# Substitutions in a minibinder against a Knr4/Smi1-like protein

The target is a Knr4/Smi1-like domain-containing protein from Alcaligenaceae.

Target sequence: MDLLKSFTDIAQKAGFELPPELAAWYGEGVAHADADTPAMADVYDFEWISPEQCQQVIDEWLNPEAQDGIRFFPFAESGAGDAYCLVRLADGRQGVSMVWHDDDENDIEYDSFADFVAGTYLASYANLSYLGDDTQEIGKAMRASLEVTAPALPEHHAKIISAPARLSVQKRTFRTGPKAKPETVPSLLPQEDAENGAERFKRSSPIWFTVVARWDIE

Starting binder sequence: MKVDIDEEEYGDVAQASMYVLYNIARLRRLLRKFPGSADRAEWQRELAGYQAEFHILARIMRRWKKQN

Structure prediction before any mutation:
């Protein structure tokens, strides 16, 4: 099936041009749940959706009639049904948001799709324990993920997220919060470096907006 | 909605979320590698359970950060 044509048609109808990275992944068939190694493989709670699912989210929930003029292009979801979207507010401000299905308070954290991708990879590099504890296998998995993801990214983004993955995964100290006990976890970067790197790709100030939660539309 | 937990409890929630994510990643790999497995329905059910649990934990962490 031609994913690129289907998603291009949906995006244009919703008022968006696809980011070039996302268009490339649709054209290659790697922004798809059935790909052997999809783009953004092994990224935290992120699942590509089909064109039918994308259209359904728009038709039933994330459309300007229901959302006071805000426009959305959902490209992925969490397992609980939250929507990863390109978002354009009624005043023209835009970016990338994960829209909670059960919370009306939401925010745009990233100005571009490429920033979202890079920030997400860098944030994960501090603690890769969700991929297991075998450092060699974790490293292989992350490099395989990046081989699919990185080529379509702008050069700056691709370099920043790929360079740490060429290094060995190492056990390093990680704290989930300031008072949490430290633990030793597999990582590609020291925690401070990963977090600072990820913050460079985020907006300095998120743009808050209100969404009618999905259950309130039913 | 407010969450009534302290910072040490927040750390425990965050650590639990990493265990849940490990299982999500493991199950997604199994489903991808063995699409015709007789266990497919069981893996899908388990995955949905972990994803729902992760959503609860993520929501707690988001609300705690808003309060603090």
């Amino acid at each position: 099936m031609d994913l690129l044509k289907s998603f291009t048609d949906i995006a244009q109808k919703a008022g968006f041009e696809l980011p070039p990275e996302l268009a490339a992944w649709y054209g290659e068939g790697v922004a798809h749940a059935d790909a052997d190694t999809p783009a953004m493989a092994d990224v935290y709670d992120f699942e590509w959706i089909s064109p039918e699912q994308c259209q359904q989210v728009i038709d039933e929930w994330l459309n300007p009639e229901a959302q006071d003029g805000i426009r959305f292009f959902p490209f992925a979801e969490s397992g609980a049904g939250d929507a990863y979207c390109l978002v354009r507010l009624a005043d023209g401000r835009q970016g990338v948001s994960m829209v909670w299905h059960d919370d009306d308070e939401n925010d745009i954290e990233y100005d571009s799709f490429a920033d979202f991708v890079a920030g997400t990879y860098l944030a994960s590099y501090a603690n890769l324990s969700y991929l297991g504890d075998d450092t060699q296998e974790i490293g292989k998995a992350m490099r395989a993920s990046l081989e699919v993801t990185a080529p379509a990214l702008p050069e700056h983004h691709a370099k920043i997220i790929s360079a740490p993955a060429r290094l060995s995964v190492q056990k390093r100290t990680f704290r989930t919060g300031p008072k949490a006990k430290p633990e030793t976890v597999p990582s590609l970067l020291p925690q401070e470096d990963a977090e600072n790197g990820a913050e460079r790709f985020k907006r300095s100030s998120p743009i808050w907006f209100t969404v009618v939660a999905r259950w309130d539309i039913e | 909605m407010k969450v009534d937990i302290d910072e040490e409890e927040y750390g425990d929630v965050a650590q639990a979320s990493m265990y849940v994510l490990y299982n999500i990643a493991r199950l997604r790999r199994l489903l991808r590698k063995f699409p015709g497995s007789a266990d497919r329905a069981e893996w899908q059910r388990e995955l949905a359970g972990y994803q729902a649990e992760f959503h609860i934990l993520a929501r707690i962490m988001r609300r705690w950060k808003k309060q603090n």

All structures and binding changes described here are computational predictions, not experimental observations.

## 1. p.Gly11Glu

The substitution p.Gly11Glu gives a predicted loss, so the starting binder remains the parent sequence. Gly11, in helix 1, lies just within reach of target Thr176 and Ala180. A larger, charged residue may fit poorly beside this loop, but the variant cannot be placed reliably on the target.

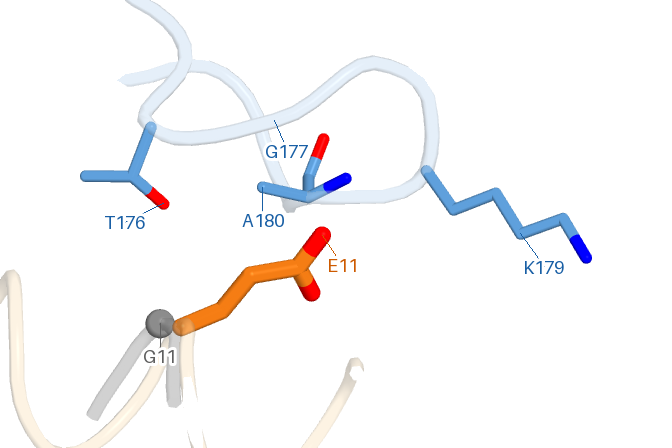
The p.Gly11Glu site, with the old residue in gray, the new one in orange, and target Thr176, Gly177, Lys179 and Ala180 in blue. Each close-up shows one of several predicted models, with close polar atoms joined by dashes; the description keeps to bonds found in a majority of the models.

## 2. p.Ala58Phe

With p.Ala58Phe, predicted affinity is lower. Ala58, in helix 2, only grazes target Trp100. There may be too little room for a phenyl ring, although the modelled complex is too uncertain to show a clash. Alanine stays.

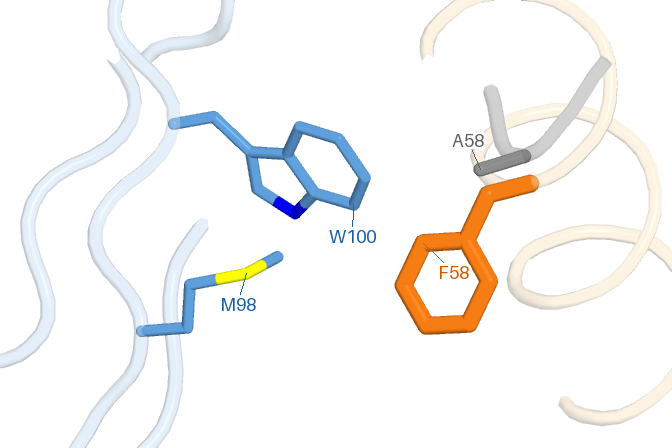
Binder p.Ala58Phe beside target Met98 and Trp100.

## 3. p.Tyr22Pro

The p.Tyr22Pro variant is expected to be a weaker binder and is dropped. Tyr22 rests against target Tyr130, Leu131 and Gly132. Proline removes the aromatic ring and the backbone NH that helps hold helix 1 together. Either could explain the loss, but there is no dependable model of the bound variant.

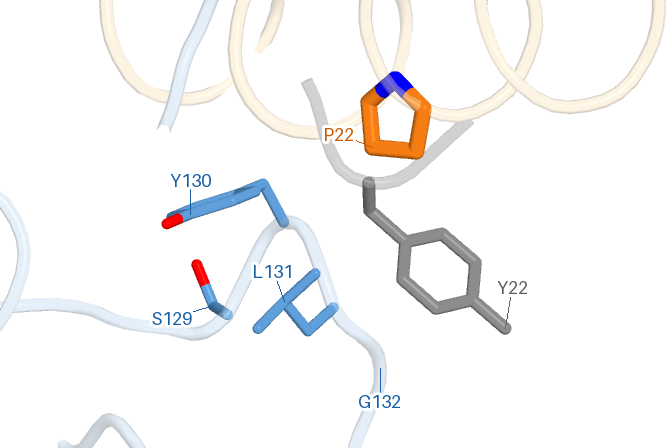
Binder p.Tyr22Pro with target Ser129, Tyr130, Leu131 and Gly132.

## 4. p.Leu21Glu + p.Arg59Lys

The predicted effect of p.Leu21Glu + p.Arg59Lys is negative, and neither is kept. Leu21 sits against target Tyr44, Asp45 and Tyr130, while binder Arg59 forms a salt bridge with target Asp102. Lysine preserves the charge, whereas glutamate would bring a carboxylate among aromatic rings and another acid. Glu21 is thus the likelier cause, though the variant's binding geometry is unresolved.

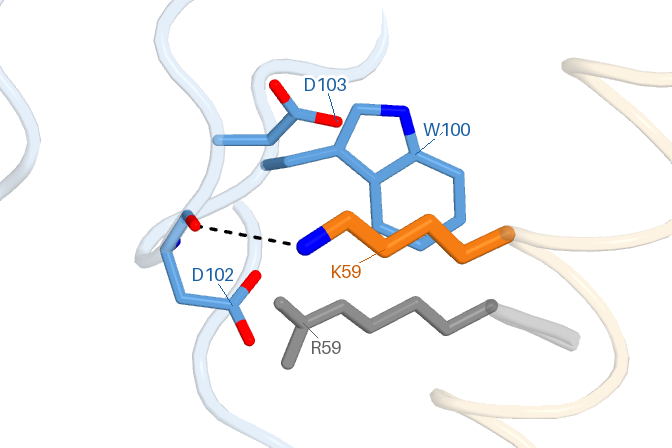
Binder p.Arg59Lys near target Trp100, Asp102 and Asp103.

## 5. p.Phe54Glu

Predicted affinity is essentially unchanged by p.Phe54Glu, and the parent sequence stands. Phe54, in helix 2, lies against target Tyr44 and Asp45. Glutamate gives up that packing and puts a negative charge near Asp45. Both changes look unfavorable, so the contacts do not explain the tolerance.

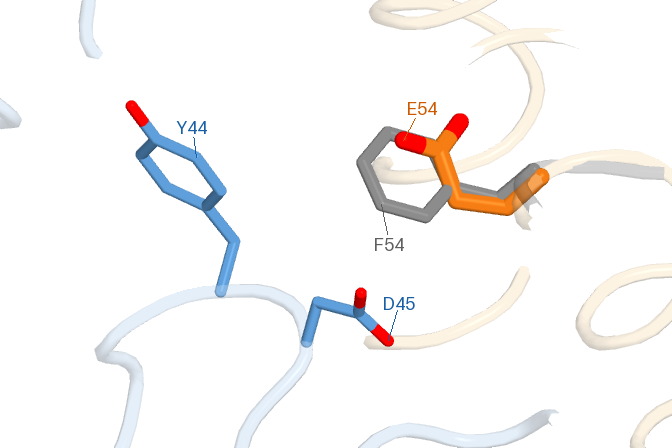
Binder p.Phe54Glu next to target Tyr44 and Asp45.

## 6. p.Ala25Val

The substitution p.Ala25Val produces a large predicted gain and enters the parent sequence. Ala25 scarcely reaches target Tyr130, whereas valine packs against it. The two added methyl groups probably fill a gap, extending the nonpolar surface that binder Met18, Leu21 and Tyr22 present to this tyrosine along helix 1.

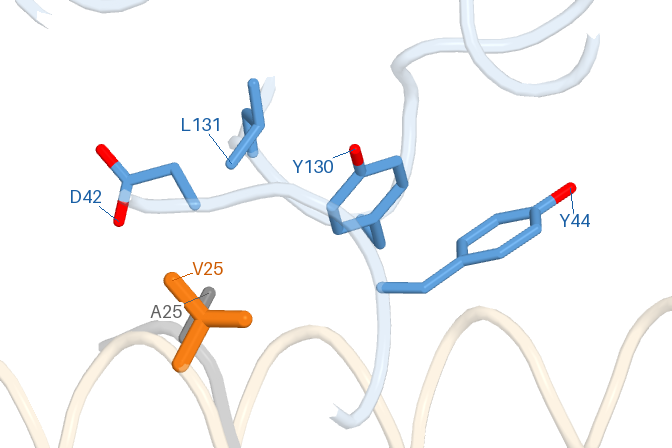
Binder p.Ala25Val with target Asp42, Tyr44, Tyr130 and Leu131.

## 7. p.Arg32Phe

The predicted effect of p.Arg32Phe is neutral, and it is not adopted. In the parent sequence, Arg32 leans on target Pro38, while phenylalanine only skims target Asp34, Ala35 and Asp36. This acidic loop seems to offer a ring little to cover. Elsewhere, binder Val25 shifts from target Tyr130 to Tyr44, and binder His55 gains contact with target Asp102.

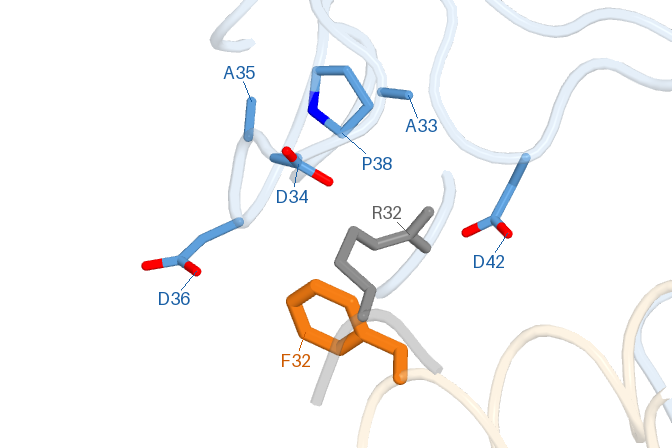
Binder p.Arg32Phe beside target Asp34, Ala35, Asp36 and Pro38.

## 8. p.Ala14Tyr

The p.Ala14Tyr variant is predicted to bind more tightly and becomes the parent sequence. Ala14, in helix 1, contacts target Thr176. Tyrosine keeps that contact and also reaches target Phe174, so the gain plausibly comes from burying more aromatic surface.

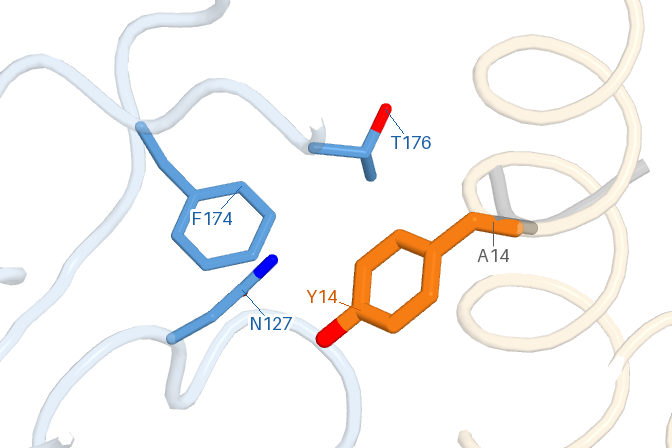
Binder p.Ala14Tyr with target Asn127, Phe174 and Thr176.

## 9. p.Arg59Lys

Alone, p.Arg59Lys leaves predicted affinity about level, and arginine is retained. Lysine maintains the salt bridge to target Asp102 and adds a hydrogen bond to its backbone. Either cation appears adequate, which further implicates Glu21 in the loss for variant 4.

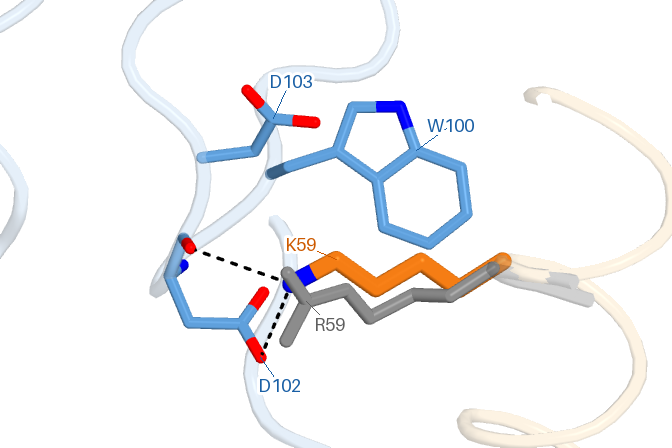
Binder p.Arg59Lys alongside target Trp100, Asp102 and Asp103.

## 10. p.Arg29Lys + p.His55Ala

Predicted affinity is higher with p.Arg29Lys + p.His55Ala, and both are carried forward. Lys29 preserves arginine's salt bridge to target Asp42. Binder His55 contacts target Ala80, Trp100, His101 and Asp102, with hydrogen bonds to Asp82 and Asp102, but alanine retains only the Ala80 contact. Meanwhile, binder Arg32, Phe54 and Arg59 gain packing against target Asp34, Ala80 and Trp215, respectively.

The smaller residue may let helix 2 settle more comfortably, and histidine's hydrogen bonds may not have repaid the cost of shedding water. Neither substitution is tested alone, however, so the gain belongs to the pair.

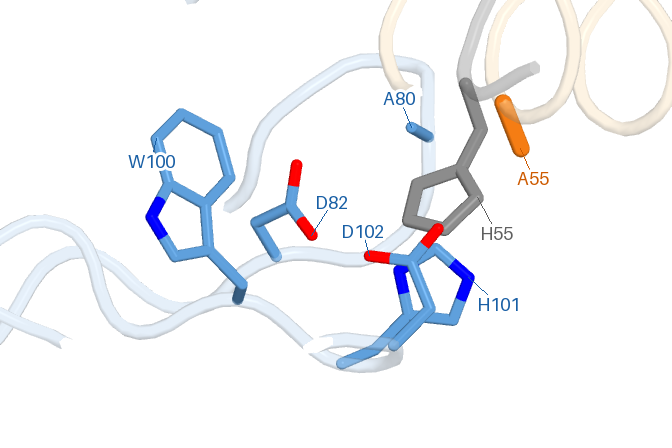
Binder p.His55Ala with target Ala80, Asp82, Trp100, His101 and Asp102.

## 11. p.Met18Val + p.Arg62Val

Combining p.Met18Val + p.Arg62Val causes a large predicted loss, and both are discarded. Met18 spans target Tyr44, Asn127 and Tyr130, whereas the shorter valine meets Ser129 and Tyr130. Binder Val62 still contacts target Trp100 but cannot form arginine's salt bridges with Asp102 and Asp103.

Binder Lys66 also trades its salt bridge with target Glu105 for a backbone hydrogen bond, and binder Gln51 and Arg59 lose contact with target Gly79 and Trp215, respectively. Reduced reach and lost charge pairing may both contribute, but their shares cannot be separated.

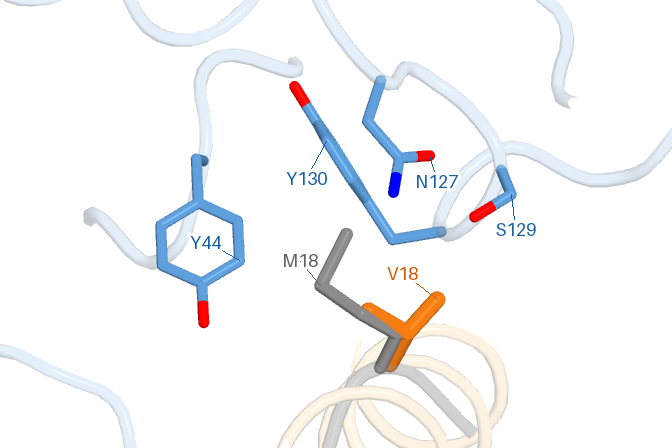
Binder p.Met18Val among target Tyr44, Asn127, Ser129 and Tyr130.

## 12. p.Gly11Tyr + p.Phe54Tyr

The p.Gly11Tyr + p.Phe54Tyr variant is predicted to bind more weakly and is set aside. Unlike glycine, Tyr11 reaches target Lys181 and hydrogen-bonds to Glu183. Binder Tyr54 keeps phenylalanine's packing against target Asp45, Gly79 and Ala80, adding hydrogen bonds to Tyr44 and Asp45. Binder Tyr14 gains one to target Asn127.

Against this, binder Gln15, Met18 and Arg59 lose packing with target Glu183, Asn127 and Trp215, respectively. The added bulk may displace contacts worth more than the new bonds, though neither tyrosine can be singled out.

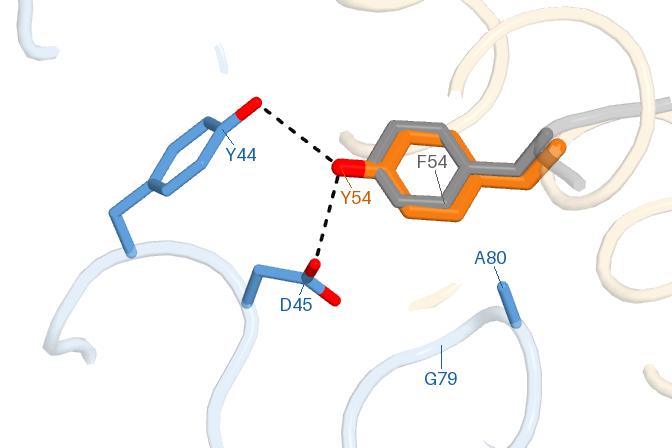
Binder p.Phe54Tyr with target Tyr44, Asp45, Gly79 and Ala80.

## 13. p.Arg63Glu

The charge reversal p.Arg63Glu brings no appreciable predicted gain or loss and is not kept. Arg63 makes only marginal contact with target Asp102, and glutamate lies near the like-charged Asp103. Water may screen the repulsion at this apparently peripheral helix 2 position.

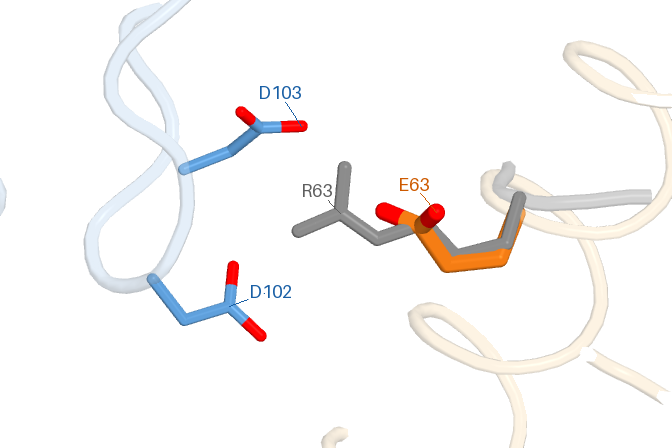
Binder p.Arg63Glu near target Asp102 and Asp103.

## 14. p.Met18Leu + p.Phe54Ser

For p.Met18Leu + p.Phe54Ser, predicted affinity is lower, so the parent sequence stays. Leu18 only brushes target Tyr44, Asn127 and Tyr130, where methionine packs, along with Ser129. Binder Ser54 loses target Asp45 and hardly reaches Gly79 and Ala80. Binder Arg62 also switches a salt bridge from target Asp103 to Asp82. Looser packing is the likely cause. The earlier tolerance of Glu54 points toward position 18, although that result comes from a different parent sequence.

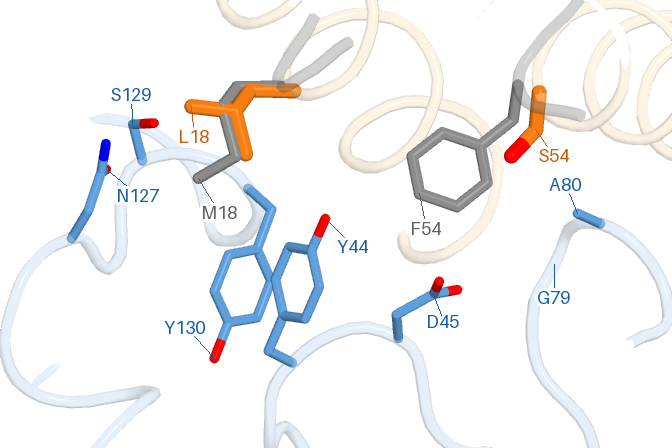
Binder p.Met18Leu + p.Phe54Ser with target Tyr44, Asp45, Gly79, Ala80, Asn127 and Tyr130.

## 15. p.Gln51Lys + p.Phe54Tyr

A predicted loss follows p.Gln51Lys + p.Phe54Tyr, and neither is retained. Lys51 exchanges glutamine's contact with target Gly79 for a salt bridge to Glu47. Binder Tyr54 preserves the ring's packing and hydrogen-bonds to target Asp45. These contacts do not readily explain the loss. Tyr54 is shared with variant 12, suggesting a cost for burying its hydroxyl, but it is never tested alone.

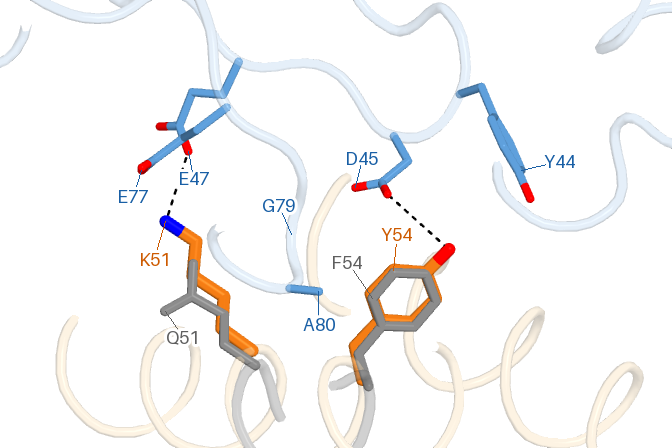
Binder p.Gln51Lys + p.Phe54Tyr beside target Asp45, Glu47, Gly79 and Ala80.

## 16. p.Glu8Tyr

The p.Glu8Tyr variant is expected to bind about as well as the parent sequence, which is kept. Glu8, early in helix 1, lightly touches target Lys179 and Ala180, while tyrosine lies against Ala180 and Lys181. This extra contact may be too exposed to contribute much.

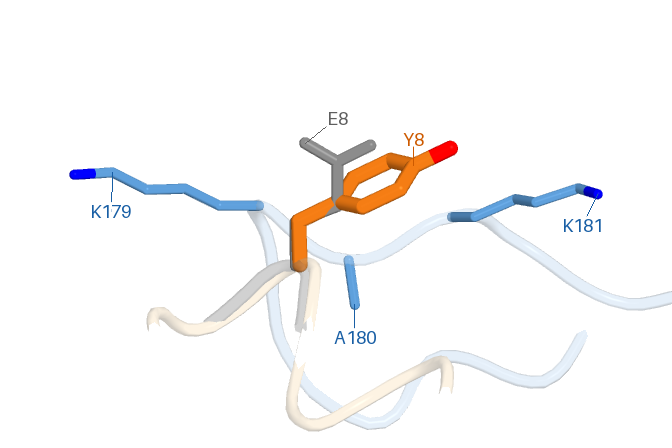
Binder p.Glu8Tyr with target Lys179, Ala180 and Lys181.

## 17. p.Tyr14Leu

The predicted effect of p.Tyr14Leu is negative, and tyrosine stays. Leucine still contacts target Phe174 and Thr176, but binder Gln51 and Arg59 lose their respective contacts with target Gly79 and Trp215. Since alanine also fares worse than tyrosine, a broad aromatic ring probably fits this surface better than an aliphatic group.

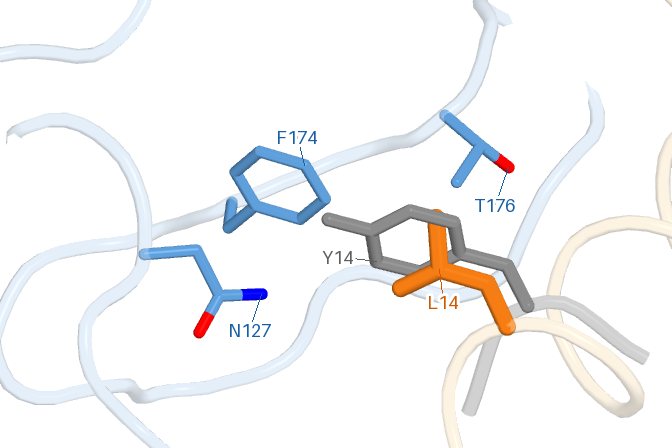
Binder p.Tyr14Leu near target Asn127, Phe174 and Thr176.

## What the predictions favor

The best design is variant 10, which carries p.Ala14Tyr + p.Ala25Val + p.Arg29Lys + p.His55Ala. It is predicted to bind far more tightly than the starting binder, and its interface is modelled with confidence.

Final binder sequence: MKVDIDEEEYGDVYQASMYVLYNIVRLRKLLRKFPGSADRAEWQRELAGYQAEFAILARIMRRWKKQN

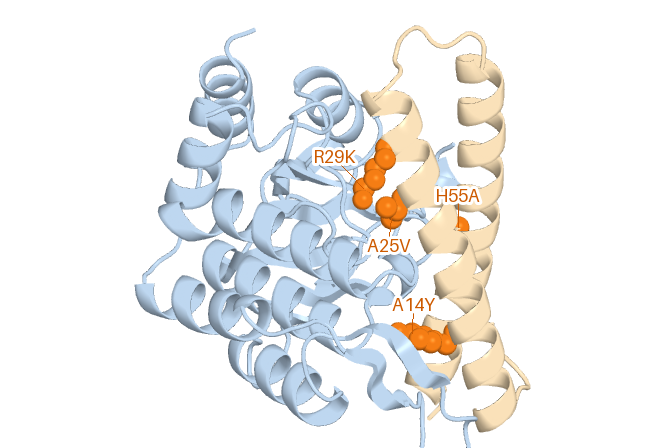
The whole final complex, with the target in pale blue, the binder in pale orange and side chains that differ from the start as orange spheres.

On helix 1, the predictions favor a hydrophobic face of Met18, Leu21, Tyr22 and Val25 around target Tyr130 and Tyr44, plus a tyrosine at binder position 14 for target Phe174 and Thr176. Val25 gives the largest predicted gain, although its packing varies between models and is not among the final complex's main contacts. On helix 2, a small residue at position 55 is favored, at least together with Lys29.

Long cationic side chains suit the target's acidic residues. Binder Lys29 pairs with target Asp42, and binder Arg59, Arg62 and Lys66 engage the patch formed by target Asp102, Asp103 and Glu105. Binder positions 8, 32 and 63 tolerate the substitutions tried.

In the binder, the predictions disfavor glutamate at 11, alanine or leucine at 14, proline at 22 and phenylalanine at 58. Paired substitutions argue, less directly, against an acid at 21, branched replacements for Met18, tyrosine at 54 and loss of the charge at 62. Overall, well-fitted nonpolar packing accompanies predicted gains more often than added hydrogen bonds or salt bridges do.